Interviewer: What is the target, and where does the binder sit?

Designer: It is a stress-response A/B barrel domain-containing protein. A nanobody is modelled against a mostly helical site, with an acidic patch at one end and hydrophobic residues, some on strands, at the other. All structures and outcomes here are computed predictions, not experimental measurements.

Interviewer: The target sequence is: MKPIITLFTALLFASCGEEPRKEKTEKQNKTVEENTETEAPKLRHVVLFKFKESSSTEDINLVEEAFNALPSKIDVIKGYEWGMNNSPESLNKDLTHCFLLTFDNEDDRDTYLTHPDHVAFGDIAGPHIADVLVVDYWAK

The starting nanobody, numbered sequentially rather than by an antibody scheme, is: EVQLVESGGGLVQPGRSLTLSCAASGFTITDFVTGWYRQAPGKQRELVAAIRESATNYADSVKGRFTISRDNAKNSIYLQMNSLRPEDTALYYCAALRPLGLGDYWGQGTQVTVSS

What happens with Ile51Tyr and Glu53Lys, in the nanobody's CDR2 loop?

Designer: Ile51 grazes target Thr114, and Glu53 rests against target Asp110. The pair ranks worse than the parent, meaning the best design so far, and is dropped. No reliable binding pose emerges, so contacts cannot tell us which mutation is responsible.

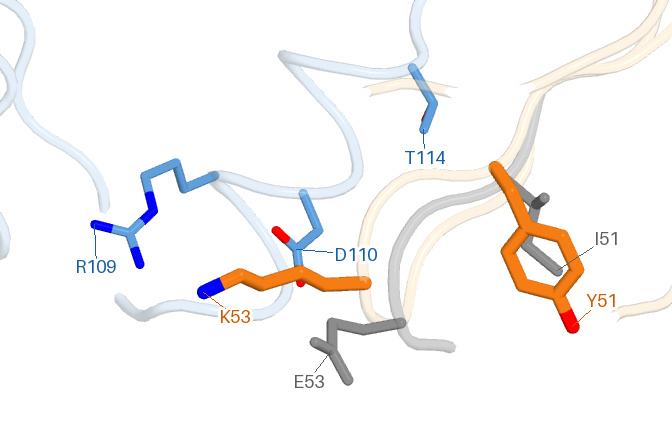
Ile51Tyr and Glu53Lys overlaid on the parent's pose near Arg109, Asp110 and Thr114, with old side chains gray, new ones orange and target residues blue. These views use one predicted model apiece and draw its polar contacts as dashes; a bond that most other predictions lack is treated as absent in the text.

Interviewer: What about Asn57Asp in CDR2 with Leu102Arg in CDR3?

Designer: Asn57 hydrogen-bonds to target Thr114 and the Thr111 backbone, and lies against His115 and Pro116. Leu102 contacts target Val132. The modelled interface deteriorates, leaving the placement uncertain, and the parent stays. Either new charge could be costly to bury where a neutral residue fits.

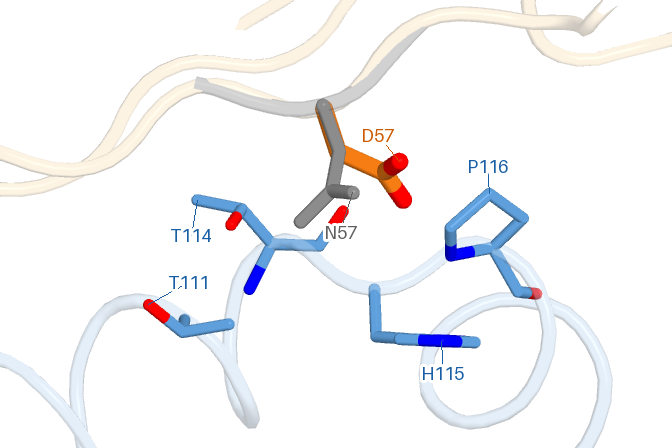
Asn57Asp on the parent's pose, beside target Thr111, Thr114, His115 and Pro116.

Interviewer: And Val33Thr in CDR1 with Asn57Leu?

Designer: Val33 nestles against target Leu113 and Thr114, near Asn57's hydrogen bonds. This step is predicted to diminish binding and is discarded, with no dependable pose. Leucine cannot make side-chain hydrogen bonds, and threonine adds polarity to a hydrophobic contact, so either might contribute.

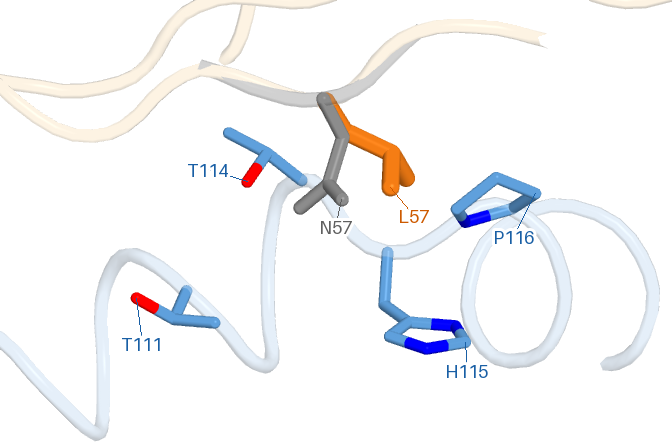
Asn57Leu on the parent's pose, with target Thr111, Thr114, His115 and Pro116.

Interviewer: How does Val33Lys fare with Ser54His in CDR2?

Designer: Val33 has that same packing, while Ser54 only brushes target Asp107. The variant ranks worse and cannot be placed with confidence, so neither mutation is kept. A long, charged lysine plausibly suits valine's niche poorly, though its effect is not isolated.

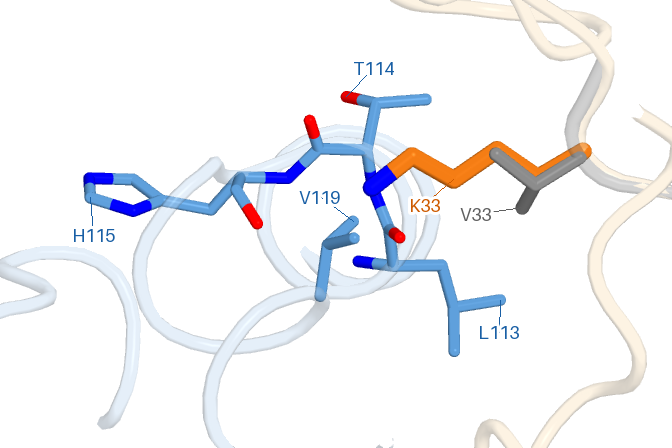
Val33Lys on the parent's pose, among target Leu113, Thr114, His115 and Val119.

Interviewer: What does Glu53Gly do alone?

Designer: It removes the side chain lying against target Asp110. The ranking is essentially unchanged, and the parent is retained. Glycine hardly reaches Asp110, which suggests that the glutamate, one acid beside another, offers little net benefit.

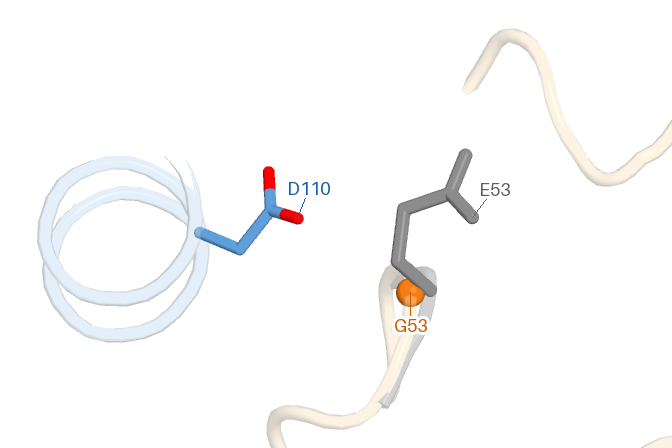
Glu53Gly beside target Asp110.

Interviewer: And Thr56Ala, also in CDR2?

Designer: Thr56 makes only glancing contact with target Thr114. The modelled interface improves, and this variant becomes the parent. Alanine's contact is just as marginal, so the contacts do not explain the gain.

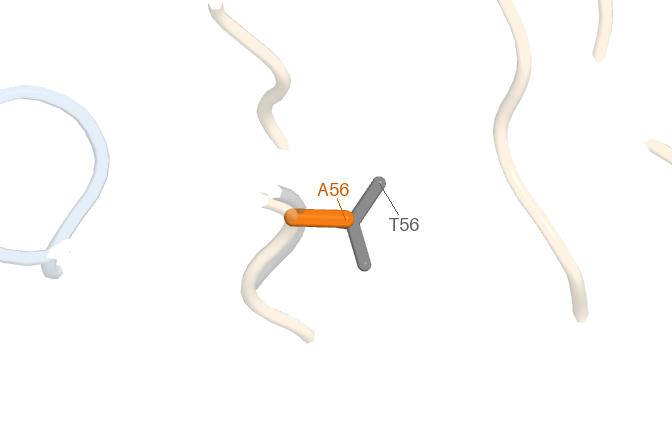
Thr56Ala, with no target residue close enough to draw.

Interviewer: What comes of Ile51Phe with Asn57Glu?

Designer: Ile51 skims target Thr114, while Asn57 hydrogen-bonds to it and to the Thr111 backbone. The pair ranks far worse and is rejected, with no trustworthy pose. The ring may crowd the loop, or the longer, charged glutamate may disrupt asparagine's bonding geometry.

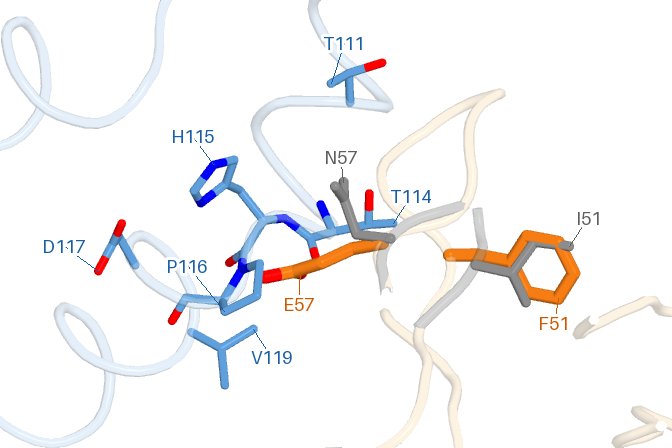
Ile51Phe and Asn57Glu on the parent's pose, near target Thr111, Thr114, His115 and Pro116.

Interviewer: What about Ile51Tyr by itself?

Designer: Ile51 scarcely meets target Thr114. Replacing it is predicted to diminish binding sharply, so isoleucine stays. No convincing pose remains. A residue with so little target contact may matter by supporting CDR2's shape, which a bulky aromatic could distort. That would fit both earlier pairs involving this position.

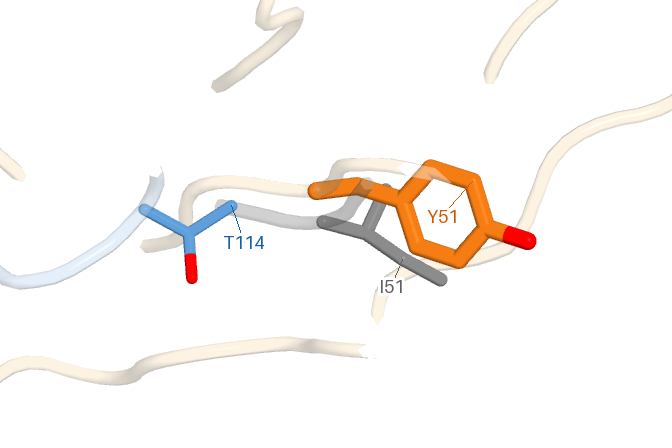
Ile51Tyr near target Thr114.

Interviewer: How about Ala55Asp in CDR2?

Designer: In the parent, Ala55 sits against target Asp110 and Thr111. The modelled interface deteriorates severely, and the mutation is dropped. There is no reliable pose to inspect, but a larger, negative side chain beside an acidic surface probably brings both repulsion and crowding.

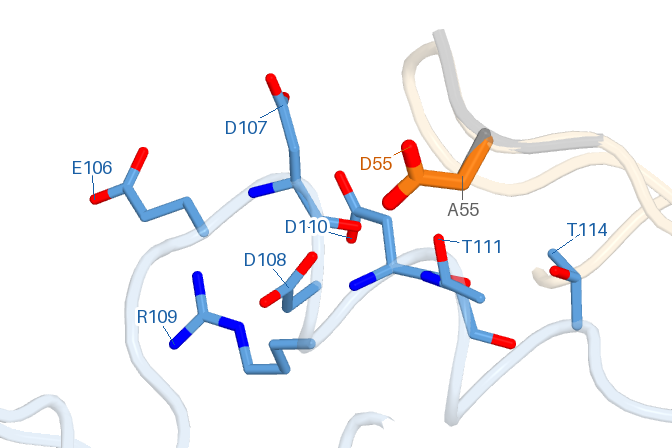
Ala55Asp on the parent's pose, facing target residues including Glu106, Asp107, Asp110 and Thr111.

Interviewer: And next door, Ser54Arg?

Designer: Ser54 has just its faint contact with target Asp107. The mutation is predicted to boost binding and joins Thr56Ala in the parent. Arg54 lies along target Glu106, Asp107 and Asp110, forming salt bridges with the first two and hydrogen-bonding through its backbone to the third. Nearby, binder Arg52 gains contact with target Thr114, and binder Glu53 trades its packing against Asp110 for a backbone hydrogen bond. A long, positive side chain seems well matched to this acidic patch.

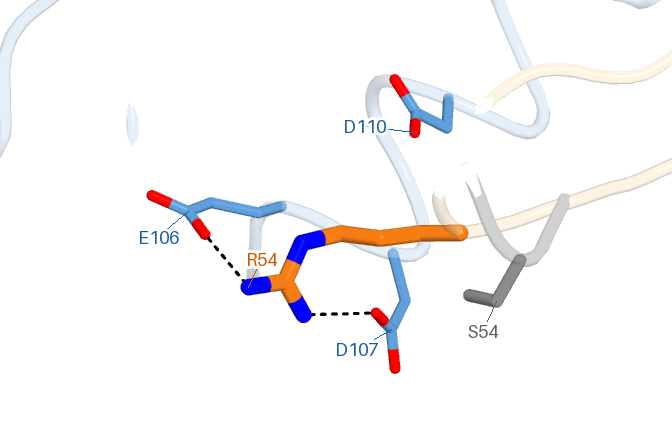
Ser54Arg with target Glu106, Asp107 and Asp110, the old binder overlaid on the new pose.

Interviewer: What happens with Val33Leu and, in CDR2, Arg52Phe?

Designer: Both old residues touch target Leu113 and Thr114, and Arg52 also forms a salt bridge with Asp110. This step ranks far worse and is not kept. Leu33 loses Leu113, while Phe52 loses Thr114 and the salt bridge. Binder Arg54 also lets go of target Glu106, although binder Leu100 gains target Phe121. Lost charge pairing and altered fit could both matter.

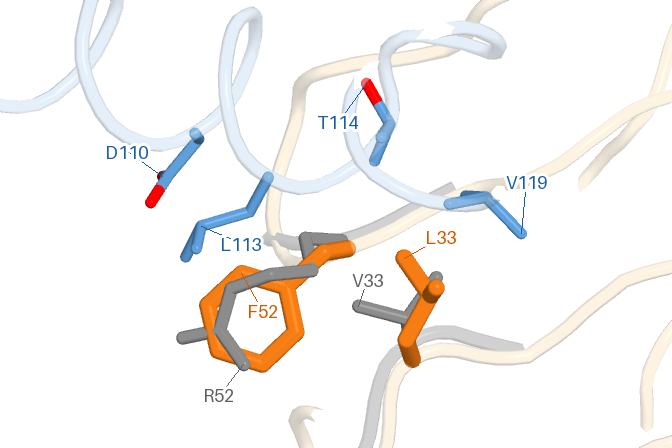
Val33Leu and Arg52Phe with target Asp110, Leu113, Thr114 and Val119.

Interviewer: What about a smaller residue, Val33Ala?

Designer: This trims the branches that meet target Leu113 and Thr114. The modelled interface deteriorates greatly, so valine stays. Alanine only grazes those residues. Binder Tyr37 and Leu100 pick up target Val119 and Phe121 respectively, but apparently cannot make up for the lost packing.

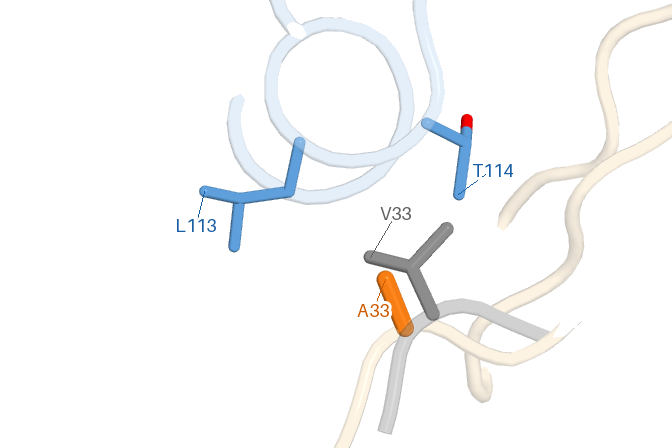
Val33Ala opposite target Leu113 and Thr114.

Interviewer: And Val33Pro?

Designer: Starting from the same valine contacts, this ranks far worse and is discarded. Proline keeps only a light touch on target Thr114. Binder Glu53 and Arg54 lose their backbone hydrogen bonds to target Asp110, and binder Asp104 approaches the like-charged target Asp123. Proline's ring probably fills the space poorly and may shift how the loops sit.

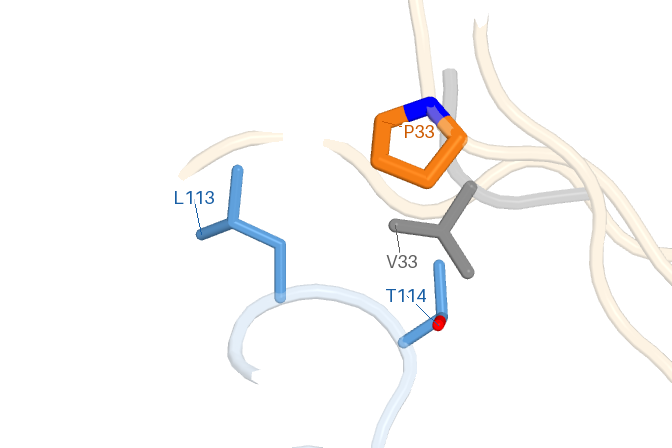
Val33Pro beside target Leu113 and Thr114.

Interviewer: How does Arg52Asn fare?

Designer: Arg52 pairs with target Asp110 and stretches across Leu113 and Thr114. The mutation is predicted to diminish binding, and the parent stands. Asparagine hydrogen-bonds to Asp110 and still touches Thr114, but misses Leu113. Binder Arg54 gains a salt bridge to Asp110, while it and Glu53 lose their backbone bonds there. Position 52 seems to benefit from arginine's reach as well as its charge.

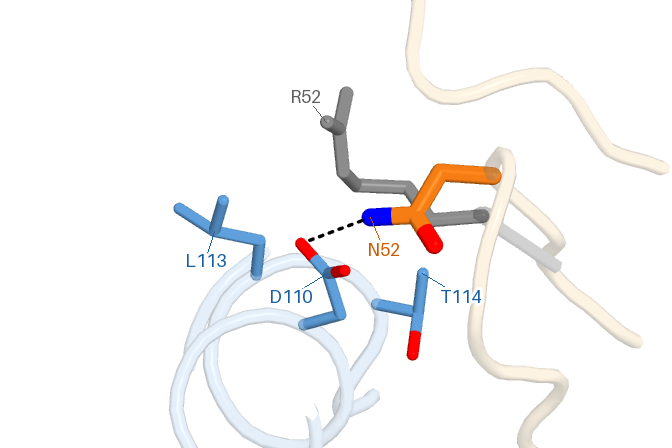
Arg52Asn with target Asp110, Leu113 and Thr114.

Interviewer: What does Val33Leu do on its own?

Designer: It lengthens the side chain tucked against target Leu113 and Thr114. The variant ranks far worse and is set aside. Leucine retains only Thr114, so shape appears to matter beyond hydrophobicity. This mutation could also account for the earlier result with Arg52Phe, leaving phenylalanine's own cost unknown.

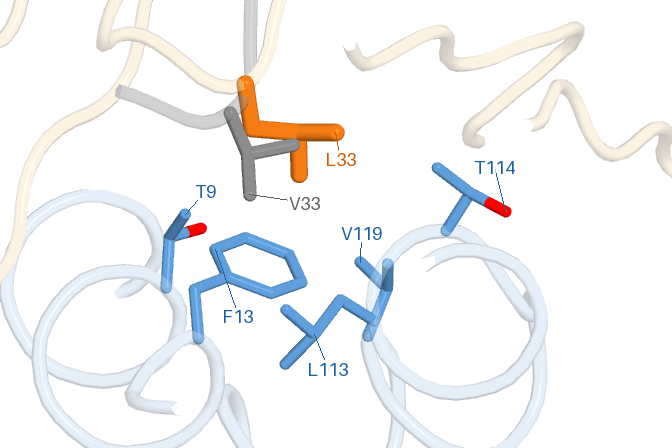
Val33Leu with target residues including Leu113, Thr114 and Val119.

Interviewer: What about Asn57Thr with Gly101Thr in CDR3?

Designer: Asn57 has its hydrogen bonds to target Thr111 and Thr114, while Gly101 has no lasting target contact. The modelled interface deteriorates, and neither is kept. Thr57 hydrogen-bonds to Thr114, including its backbone, but loses the Thr111 bond and the Pro116 contact. Thr101 brushes target Ile129 and Asp131, and binder Arg52 loses Thr114. Asparagine may span its site better, though the two effects cannot be separated.

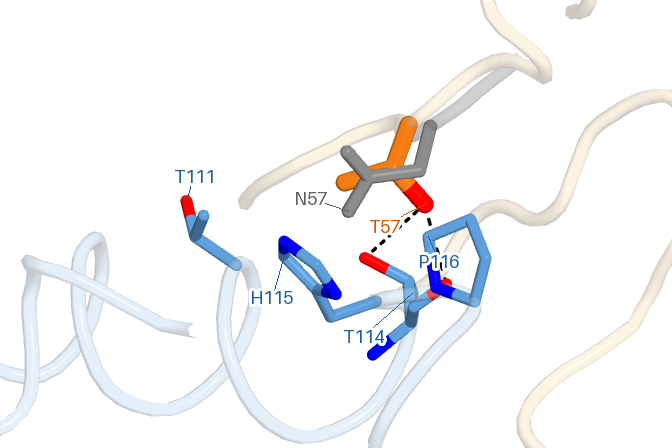
Asn57Thr against target Thr111, Thr114, His115 and Pro116.

Interviewer: And Thr34Met in CDR1 with Arg98Gly in CDR3?

Designer: Neither old residue touches the target consistently. The pair ranks better, and both enter the parent. The new residues make no steady contact either, but binder Leu102 now rests against target Gly126. An indirect effect on loop shape is plausible, with neither mutation individually credited.

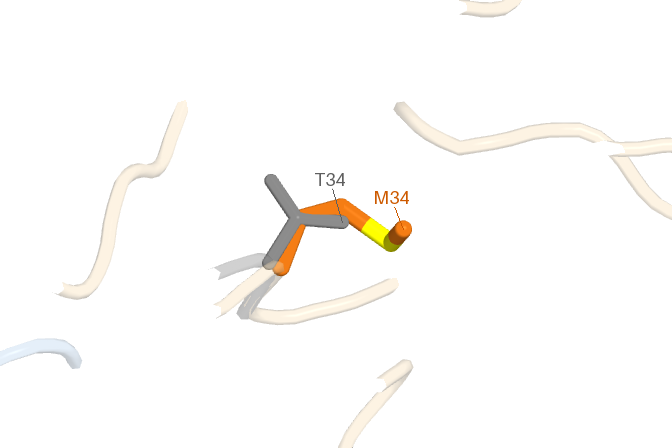
Thr34Met, with no target residue near enough to show.

Interviewer: What happens with Arg52Lys and Glu53Lys?

Designer: Arg52 has its salt bridge to target Asp110 and contacts with Leu113 and Thr114, while Glu53's backbone hydrogen-bonds to Asp110. Together the mutations are predicted to diminish binding, so they are dropped. Lys52 touches Asp110 and Leu113 without the salt bridge, and Lys53 hardly meets Asp110. Binder Arg54 also loses its bridge to target Glu106. Extra positive charge seems no substitute for suitable geometry.

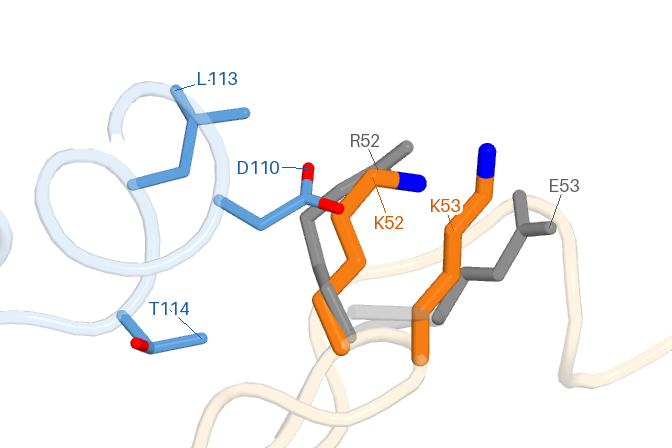
Arg52Lys and Glu53Lys near target Asp110, Leu113 and Thr114.

Interviewer: Which design is best overall?

Designer: The one carrying Thr34Met, Ser54Arg, Thr56Ala and Arg98Gly. It ranks far better than the start, and its interface is predicted with moderate confidence. Its sequence is: EVQLVESGGGLVQPGRSLTLSCAASGFTITDFVMGWYRQAPGKQRELVAAIRERAANYADSVKGRFTISRDNAKNSIYLQMNSLRPEDTALYYCAALGPLGLGDYWGQGTQVTVSS

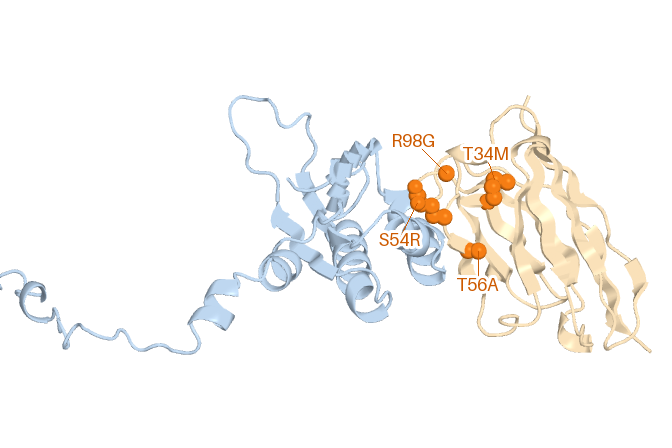
The whole final complex, with the target pale blue, the binder pale orange and side chains differing from the start as orange spheres.

Interviewer: So what does this target want from a binder?

Designer: The predictions favor arginines at binder positions 52 and 54, facing target Glu106, Asp107 and Asp110. Against target Leu113 and Thr114 they strongly prefer Val33 to alanine, leucine or proline. Binder Asn57 supplies neutral hydrogen bonding to target Thr111 and Thr114, though its replacements appear only in pairs.

Binder leucines cover the hydrophobic end: framework Leu47 meets target Pro116 and Val119, Leu97 meets Val119, Leu100 meets Phe49, Phe121, Ile129 and Val132, and Leu102 meets Gly126. The predictions also favor binder Ala56, and Met34 together with Gly98, while position 53 tolerates losing its side chain. They argue against an aromatic at 51, an acid at 55, a shorter residue at 52, and changing valine's compact, branched shape at 33.